The target is a cupin domain-containing protein from an unclassified Nocardia.

Target sequence: MILSRTTIGDTDYILREITIAPGGSTGWHYHDGTLYAVIRQGQPFHYDASCEQDGSGGPSAFVEPAGIGNIHIERNLGTELQILEVLYVLPTGSLLSEDAPNPGCPFE

Starting minibinder sequence: QELPRFFVRDGYFYVEAGDRELRLGEADLGEAFYEIARDIRSEDDRRRLYLLMKQAFPDASDEAIEAFFRAVR

Predicted structure:
Amino acid sequence: MILSRTTIGDTDYILREITIAPGGSTGWHYHDGTLYAVIRQGQPFHYDASCEQDGSGGPSAFVEPAGIGNIHIERNLGTELQILEVLYVLPTGSLLSEDAPNPGCPFE
Amino acid sequence: QELPRFFVRDGYFYVEAGDRELRLGEADLGEAFYEIARDIRSEDDRRRLYLLMKQAFPDASDEAIEAFFRAVR
């Protein structure tokens, strides 16, 4: 759910709330800009192309760098709804995310 | 619109709190937070934005972020 959208210069700033059901995921993807994310509810289960859980950030926050070299996935392996608040900082006109193929991991 | 308690200096976004000037972070990102915050209508929206500002501006003090929300009102 997009909560706010503002453009300054050539940059879009988009505030979005994302809800992931238990067993759900974002799918493998990347972004054309930086994301600032806060976990409002649930736990982070964030993975990168090494297939290892990303240990960056605290239990309630993380930053996703831009680019196809930063393919990642957020999975809800818990038992409650996972709710994220996300600020997208993107070049104007970019998609919120770019779908990517599984980088060779035994999950998705 | 005139921003009576905010200013940009040397690429940084600041808020005035009494006699103090409190730095938040990068100028354009600070302006973006101001534009988003202008439309805050609930305490949940404020709390949500507060947490995002702490993430986006890791060097900003809680005092600076609190002053930001008082100044936006």

All structures and binding effects described here are predicted by computation, and none is an experimental result.

Problem: The starting design is the first reference. How does L29R, in the binder's first helix, compare with it?

Solution: It ranks lower and is dropped. Leu29 packs against target Tyr13. Arginine keeps that contact and also touches and hydrogen-bonds to target Tyr36, while binder Asp39 gains a hydrogen bond to target Ser4. The added contacts do not explain the decline, but placing a charge among aromatic rings may cost more than they return.

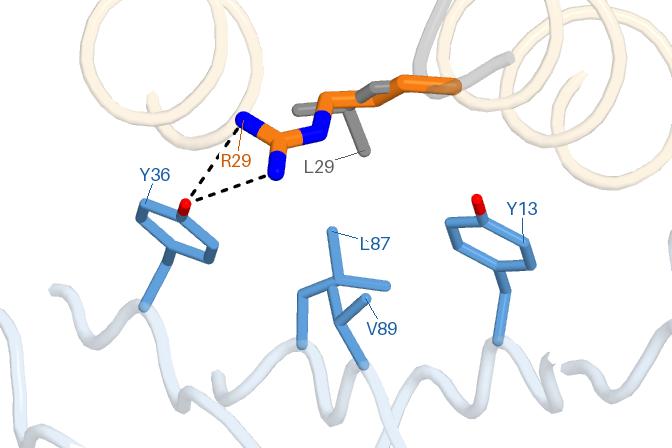
L29R is shown with target Tyr13, Tyr36, Leu87 and Val89, with the old side chain gray, the new one orange and target residues blue. In every panel, a dashed line is a polar contact in that particular model; the text counts only contacts that most of the models share.

Problem: What does F33E do in the same helix?

Solution: It is predicted to be strongly deleterious, so Phe33 stays. The phenylalanine rests against target Leu87, whereas the variant cannot be placed on the target with confidence. A carboxylate is probably a poor substitute for a ring in this nonpolar pairing.

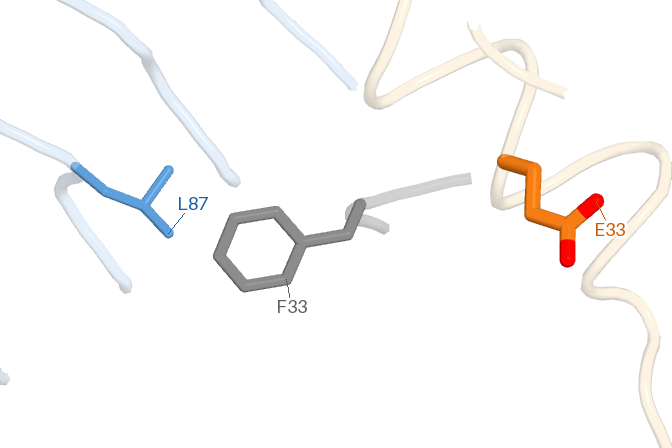
F33E is overlaid on the reference pose beside target Leu87.

Problem: How does D45R, in the binder's second helix, fare?

Solution: It outperforms the reference in silico and takes its place. Asp45 has no consistent target contact, but the longer arginine reaches target Leu3. Binder Asp44 also gains a salt bridge to target Arg40. Greater reach or the removal of a negative charge could account for the gain.

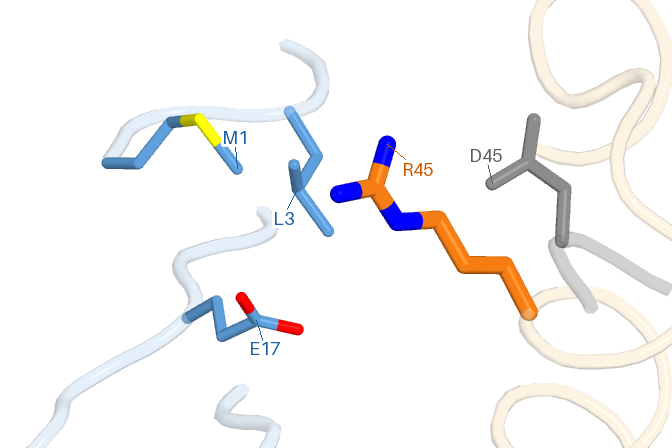
D45R is shown with target Met1, Leu3 and Glu17.

Problem: With Arg45 in place, what follows from I36V in the first helix?

Solution: The replacement is expected to hurt and is not kept. Both isoleucine and valine touch target Ser4 and Leu15. Since the partners are unchanged, the likely cost is looser packing from a side chain one carbon smaller.

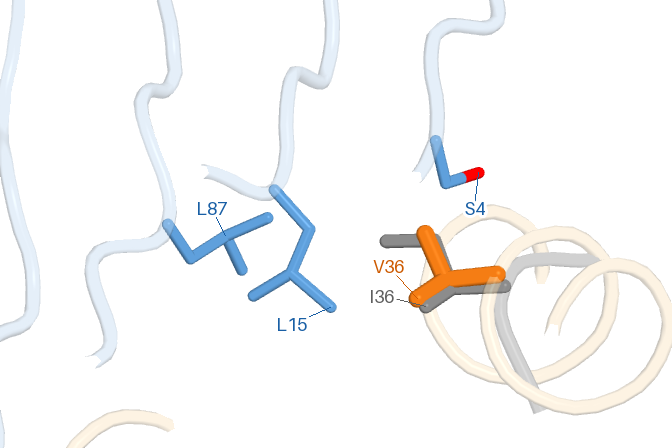
I36V is shown with target Ser4, Leu15 and Leu87.

Problem: Where does A56L, in the second helix, rank?

Solution: It ranks far lower, and alanine remains. Ala56 sits against target Tyr36, but leucine leaves the binding arrangement uncertain. The helix may approach the ring too closely to admit a bulky side chain.

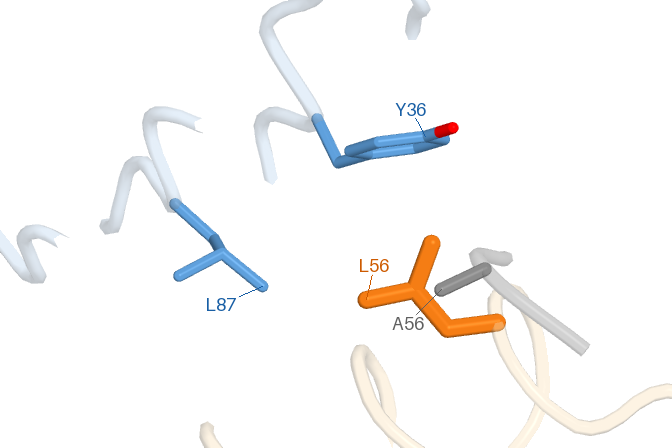
A56L is shown with target Tyr36 and Leu87.

Problem: What is the effect of L51F in the second helix?

Solution: It is predicted to be neutral, so the reference stands. Leucine and phenylalanine both pack against target Val38. The site seems to have room for a ring without offering it an additional partner.

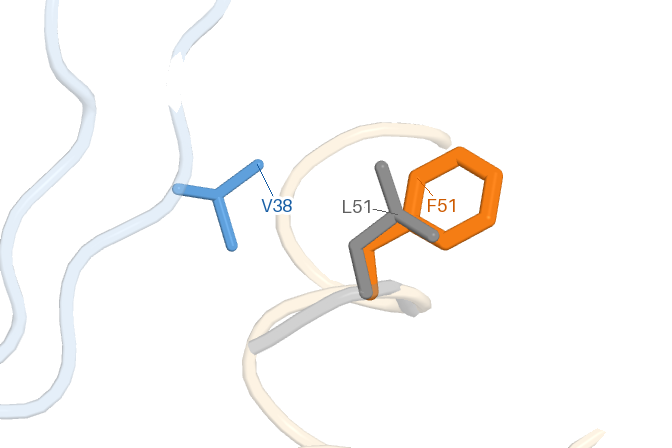
L51F is shown beside target Val38.

Problem: How does L29V perform in the first helix?

Solution: It scores below the reference and is discarded. Valine still touches target Tyr13, though it is shorter than leucine and less comfortable in a helix. Together with L29R, this suggests that the position prefers a nonpolar side chain with leucine's reach.

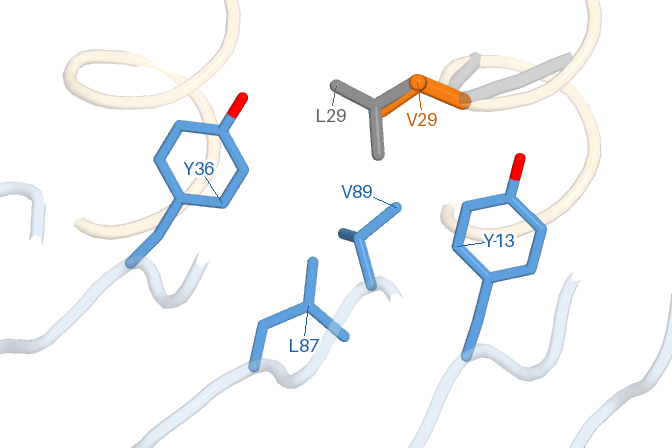
L29V is shown with target Tyr13, Tyr36, Leu87 and Val89.

Problem: What happens with R45Q in the second helix?

Solution: It ranks about level with the reference, which keeps Arg45. Glutamine loses the contact with target Leu3 and finds no lasting alternative. Neither that contact nor a positive charge therefore appears essential to the earlier gain over aspartate.

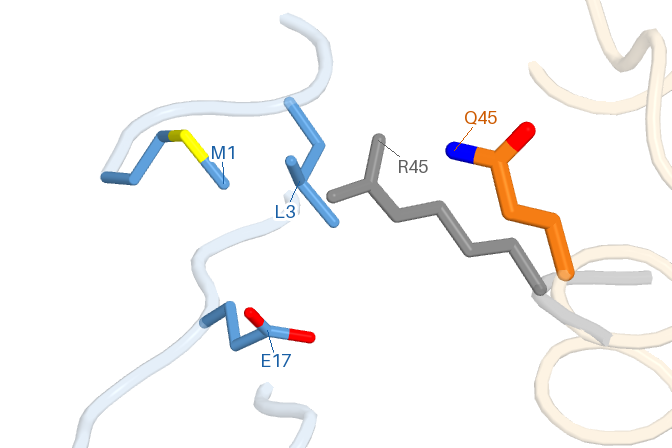
R45Q is shown with target Met1, Leu3 and Glu17.

Problem: How does the design respond to A32M in the first helix?

Solution: It underperforms badly in silico, and Ala32 is retained. Alanine's methyl group lies against target Tyr13, while methionine yields no dependable model of the complex. Although nonpolar, the longer side chain may be hard to accommodate here.

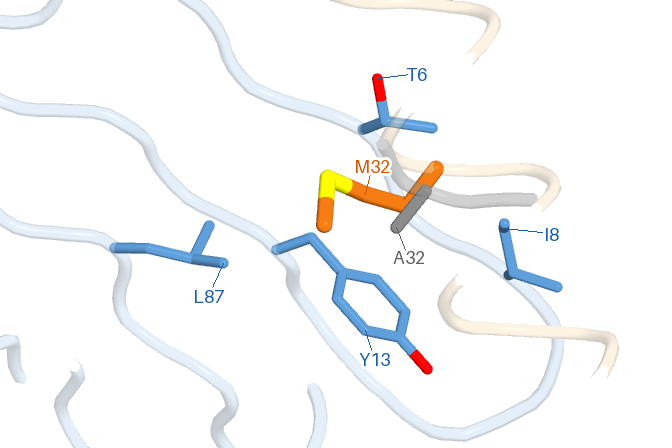
A32M is shown with target Thr6, Ile8, Tyr13 and Leu87.

Problem: What does D28I bring to the first helix?

Solution: It is expected to hurt, so Asp28 stays. Both side chains touch target Ile8, and the contacts do not reveal why the more hydrophobic pairing does worse. Aspartate may help stabilize the start of the helix, as it often does in proteins.

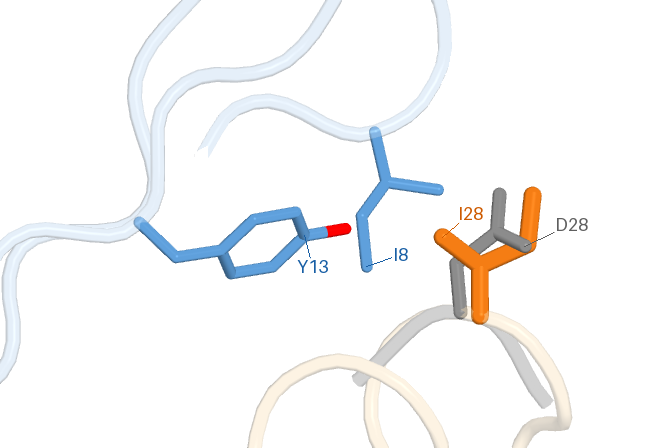
D28I is shown with target Ile8 and Tyr13.

Problem: How does L52P, in the second helix, compare?

Solution: It ranks lower and is set aside. Leu52 spans target Tyr36, Ala37, Val38 and Leu87, but proline keeps only Val38. Binder Asp39 gains packing and a hydrogen bond with target Ser4, and binder Arg48 forms a salt bridge to target Glu85, while the bridge from binder Asp44 to target Arg40 disappears. Reduced nonpolar coverage and helix strain plausibly outweigh the additions.

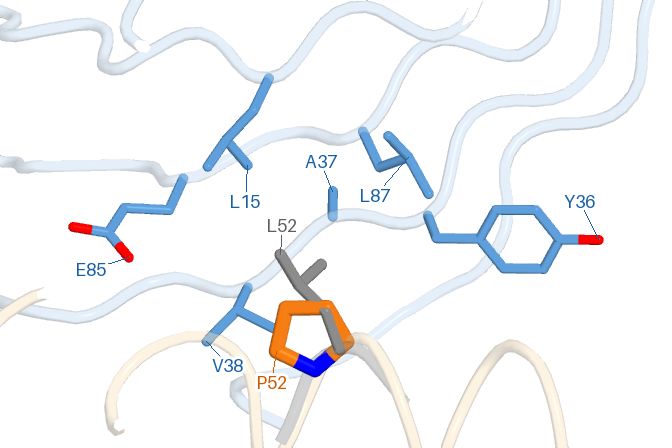
L52P is shown with target Tyr36, Ala37, Val38 and Leu87.

Problem: What is predicted for R45N in the second helix?

Solution: It scores far below the reference and is rejected. Arg45 reaches target Leu3, whereas the asparagine variant has no reliable placement. Charge alone cannot explain this, since neutral glutamine is tolerated. Aspartate and asparagine are both shorter and less helix-friendly than arginine and glutamine, which may matter, though the size of this drop remains unexplained.

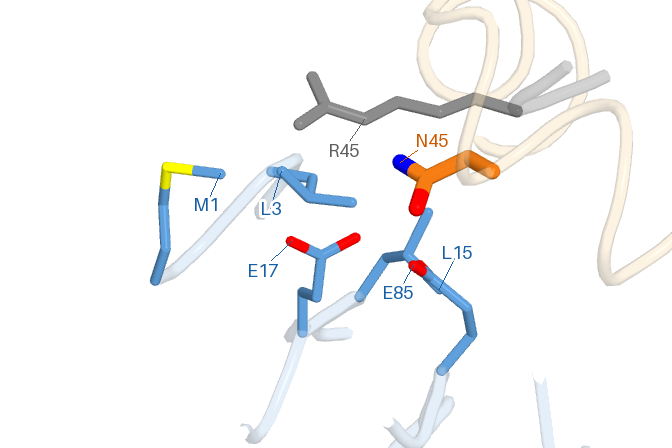
R45N is overlaid on the reference pose with target Met1, Leu3, Glu17 and Glu85.

Problem: How does L52A fare in the second helix?

Solution: It is predicted to be highly deleterious and is not adopted. Leucine covers target Tyr36, Ala37, Val38 and Leu87, and with alanine the docking becomes uncertain. Alanine suits helices yet does worse than proline, which points to lost nonpolar bulk as the main problem.

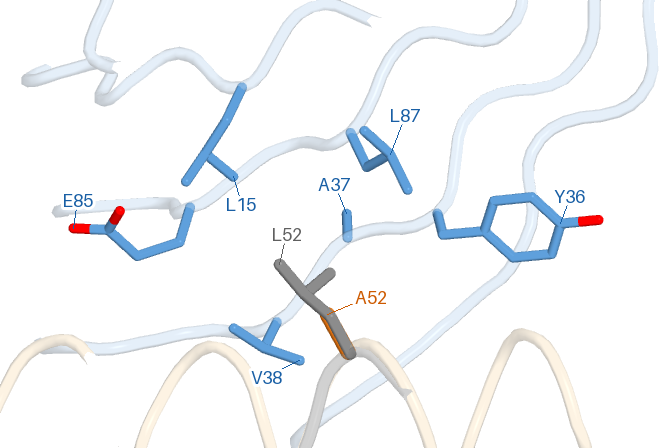
L52A is overlaid on the reference pose with target Tyr36, Ala37, Val38 and Leu87.

Problem: Where does I36T, in the first helix, leave the design?

Solution: It ranks much lower, so isoleucine stays. Ile36 packs against target Ser4 and Leu15, but the threonine variant has no trustworthy bound arrangement. Threonine resembles valine in shape and carries a hydroxyl, so its steeper decline suggests that polarity compounds the cost of shrinking this side chain.

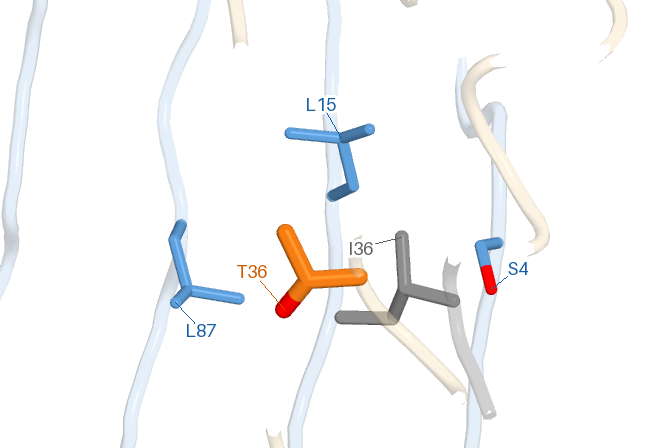
I36T is overlaid on the reference pose with target Ser4, Leu15 and Leu87.

Problem: What comes of L52I in the second helix?

Solution: It is expected to help, and it joins Arg45 in the new reference. Isoleucine keeps target Val38 and Leu87 while giving up Tyr36 and Ala37. Binder Asp39 now touches and hydrogen-bonds to target Ser4, and binder Ile40 meets target Leu15. Preserving the bulk in a different shape may let the binder settle more snugly. The Ser4 bond alone is an unlikely explanation, because it also appears with L29R and L52P.

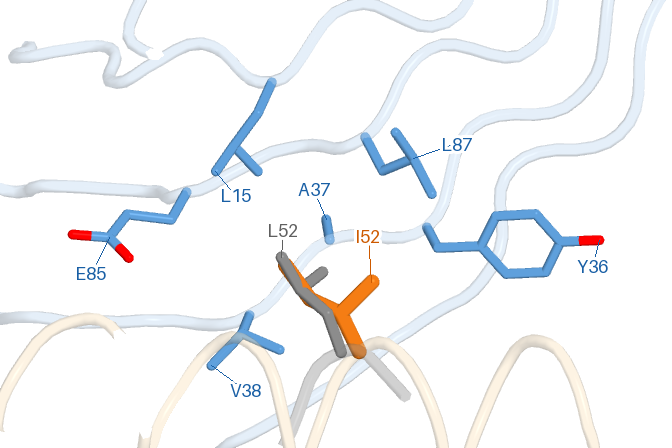
L52I is shown with target Leu15, Tyr36, Ala37, Val38 and Leu87.

Problem: How does E35Q, in the first helix, measure up?

Solution: Its predicted effect is neutral, and Glu35 is kept. Glutamate and glutamine both lie against target Thr6, and a new contact between binder Leu49 and target Leu15 brings no clear benefit. The negative charge seems dispensable here.

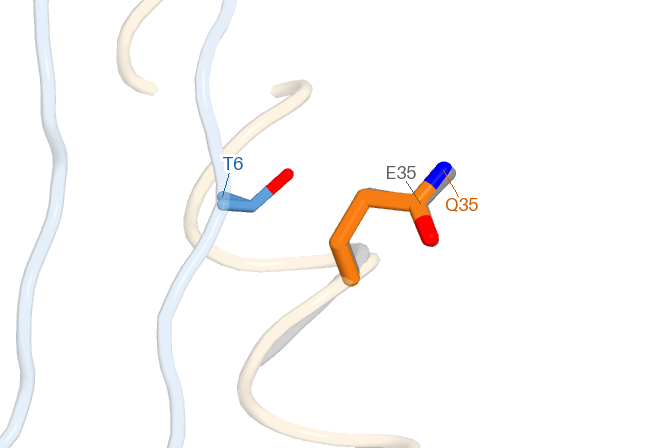
E35Q is shown beside target Thr6.

Problem: What does Q55M do in the second helix?

Solution: It scores above the reference and is carried forward with Arg45 and Ile52. Gln55 touches only target Ala61, whereas methionine also reaches target Tyr36, Phe62 and Val63. A flexible, nonpolar side chain probably suits this hydrophobic patch better than an amide does.

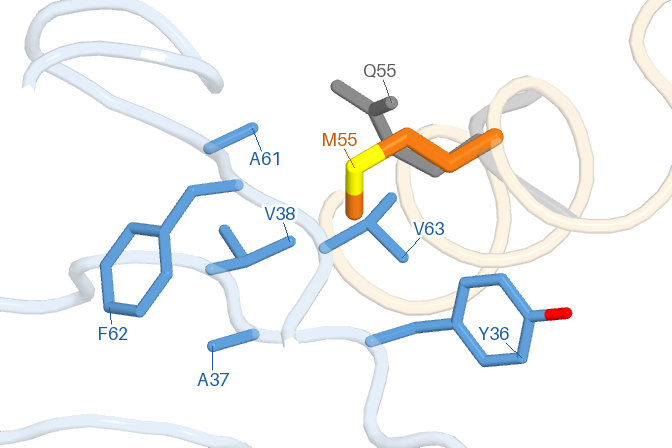
Q55M is shown with target Tyr36, Ala61, Phe62 and Val63.

Problem: How does A32K perform in the first helix?

Solution: It underperforms in silico, leaving the reference unchanged. Lysine keeps alanine's contact with target Tyr13, packs against target Thr6 and hydrogen-bonds to target Ser4 and Thr6. Binder Asp28 gains contact with target Tyr13, and binder Glu35 trades its packing on target Thr6 for a hydrogen bond. However, target Ser4 loses its packing with binder Ile36 and its hydrogen bond to binder Asp39. As with methionine, a long side chain seems to disturb a close fit.

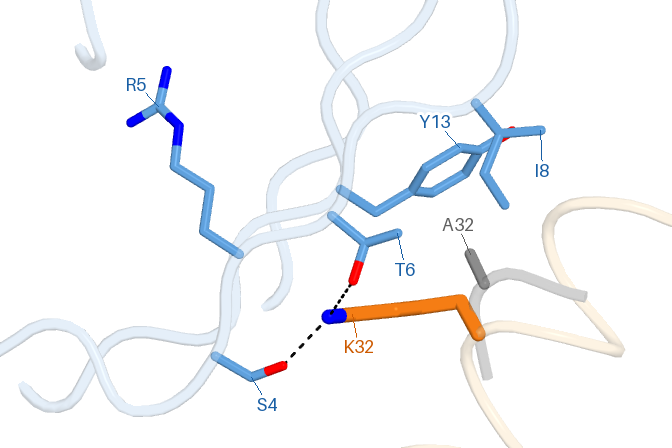
A32K is shown with target Ser4, Thr6, Ile8 and Tyr13.

The best design overall combines D45R, L52I and Q55M. It ranks far higher than the starting design, and its interface is predicted with confidence.

Final sequence: QELPRFFVRDGYFYVEAGDRELRLGEADLGEAFYEIARDIRSEDRRRRLYLIMKMAFPDASDEAIEAFFRAVR

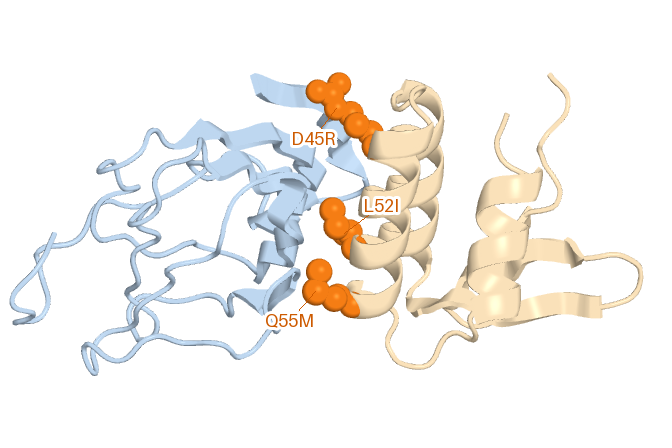
The final complex is shown with the target pale blue, the binder pale orange and side chains that differ from the start as orange spheres.

Against this target, the predictions favor two helices presenting well-fitted nonpolar side chains to its strands. In the binder's first helix, they favor Leu29 against target Tyr13, Phe33 against target Leu87, and Ile36 against target Ser4 and Leu15. In the second, they favor Ile52 against target Val38 and Leu87, and Met55 across target Tyr36, Ala61, Phe62 and Val63. Binder positions 32 and 56 do best as small alanines facing target tyrosines.

Among the binder's polar residues, Asp28 is preferred to isoleucine, and position 45 favors a long side chain. In the final model, binder Arg45 forms salt bridges with target Glu17 and Glu85, and binder Arg48 with target Glu85, although both lie near the like-charged target Arg40. Glutamine's performance at 45 suggests that charge is optional there. Binder position 35 also accepts glutamine, and 51 accepts phenylalanine.

The predictions argue against enlarging binder positions 32 or 56, shrinking 29, 36 or 52, putting charged or polar groups at 29, 33 or 36, and using aspartate or asparagine at 45. They favor a close nonpolar fit over extra hydrogen bonds made at its expense.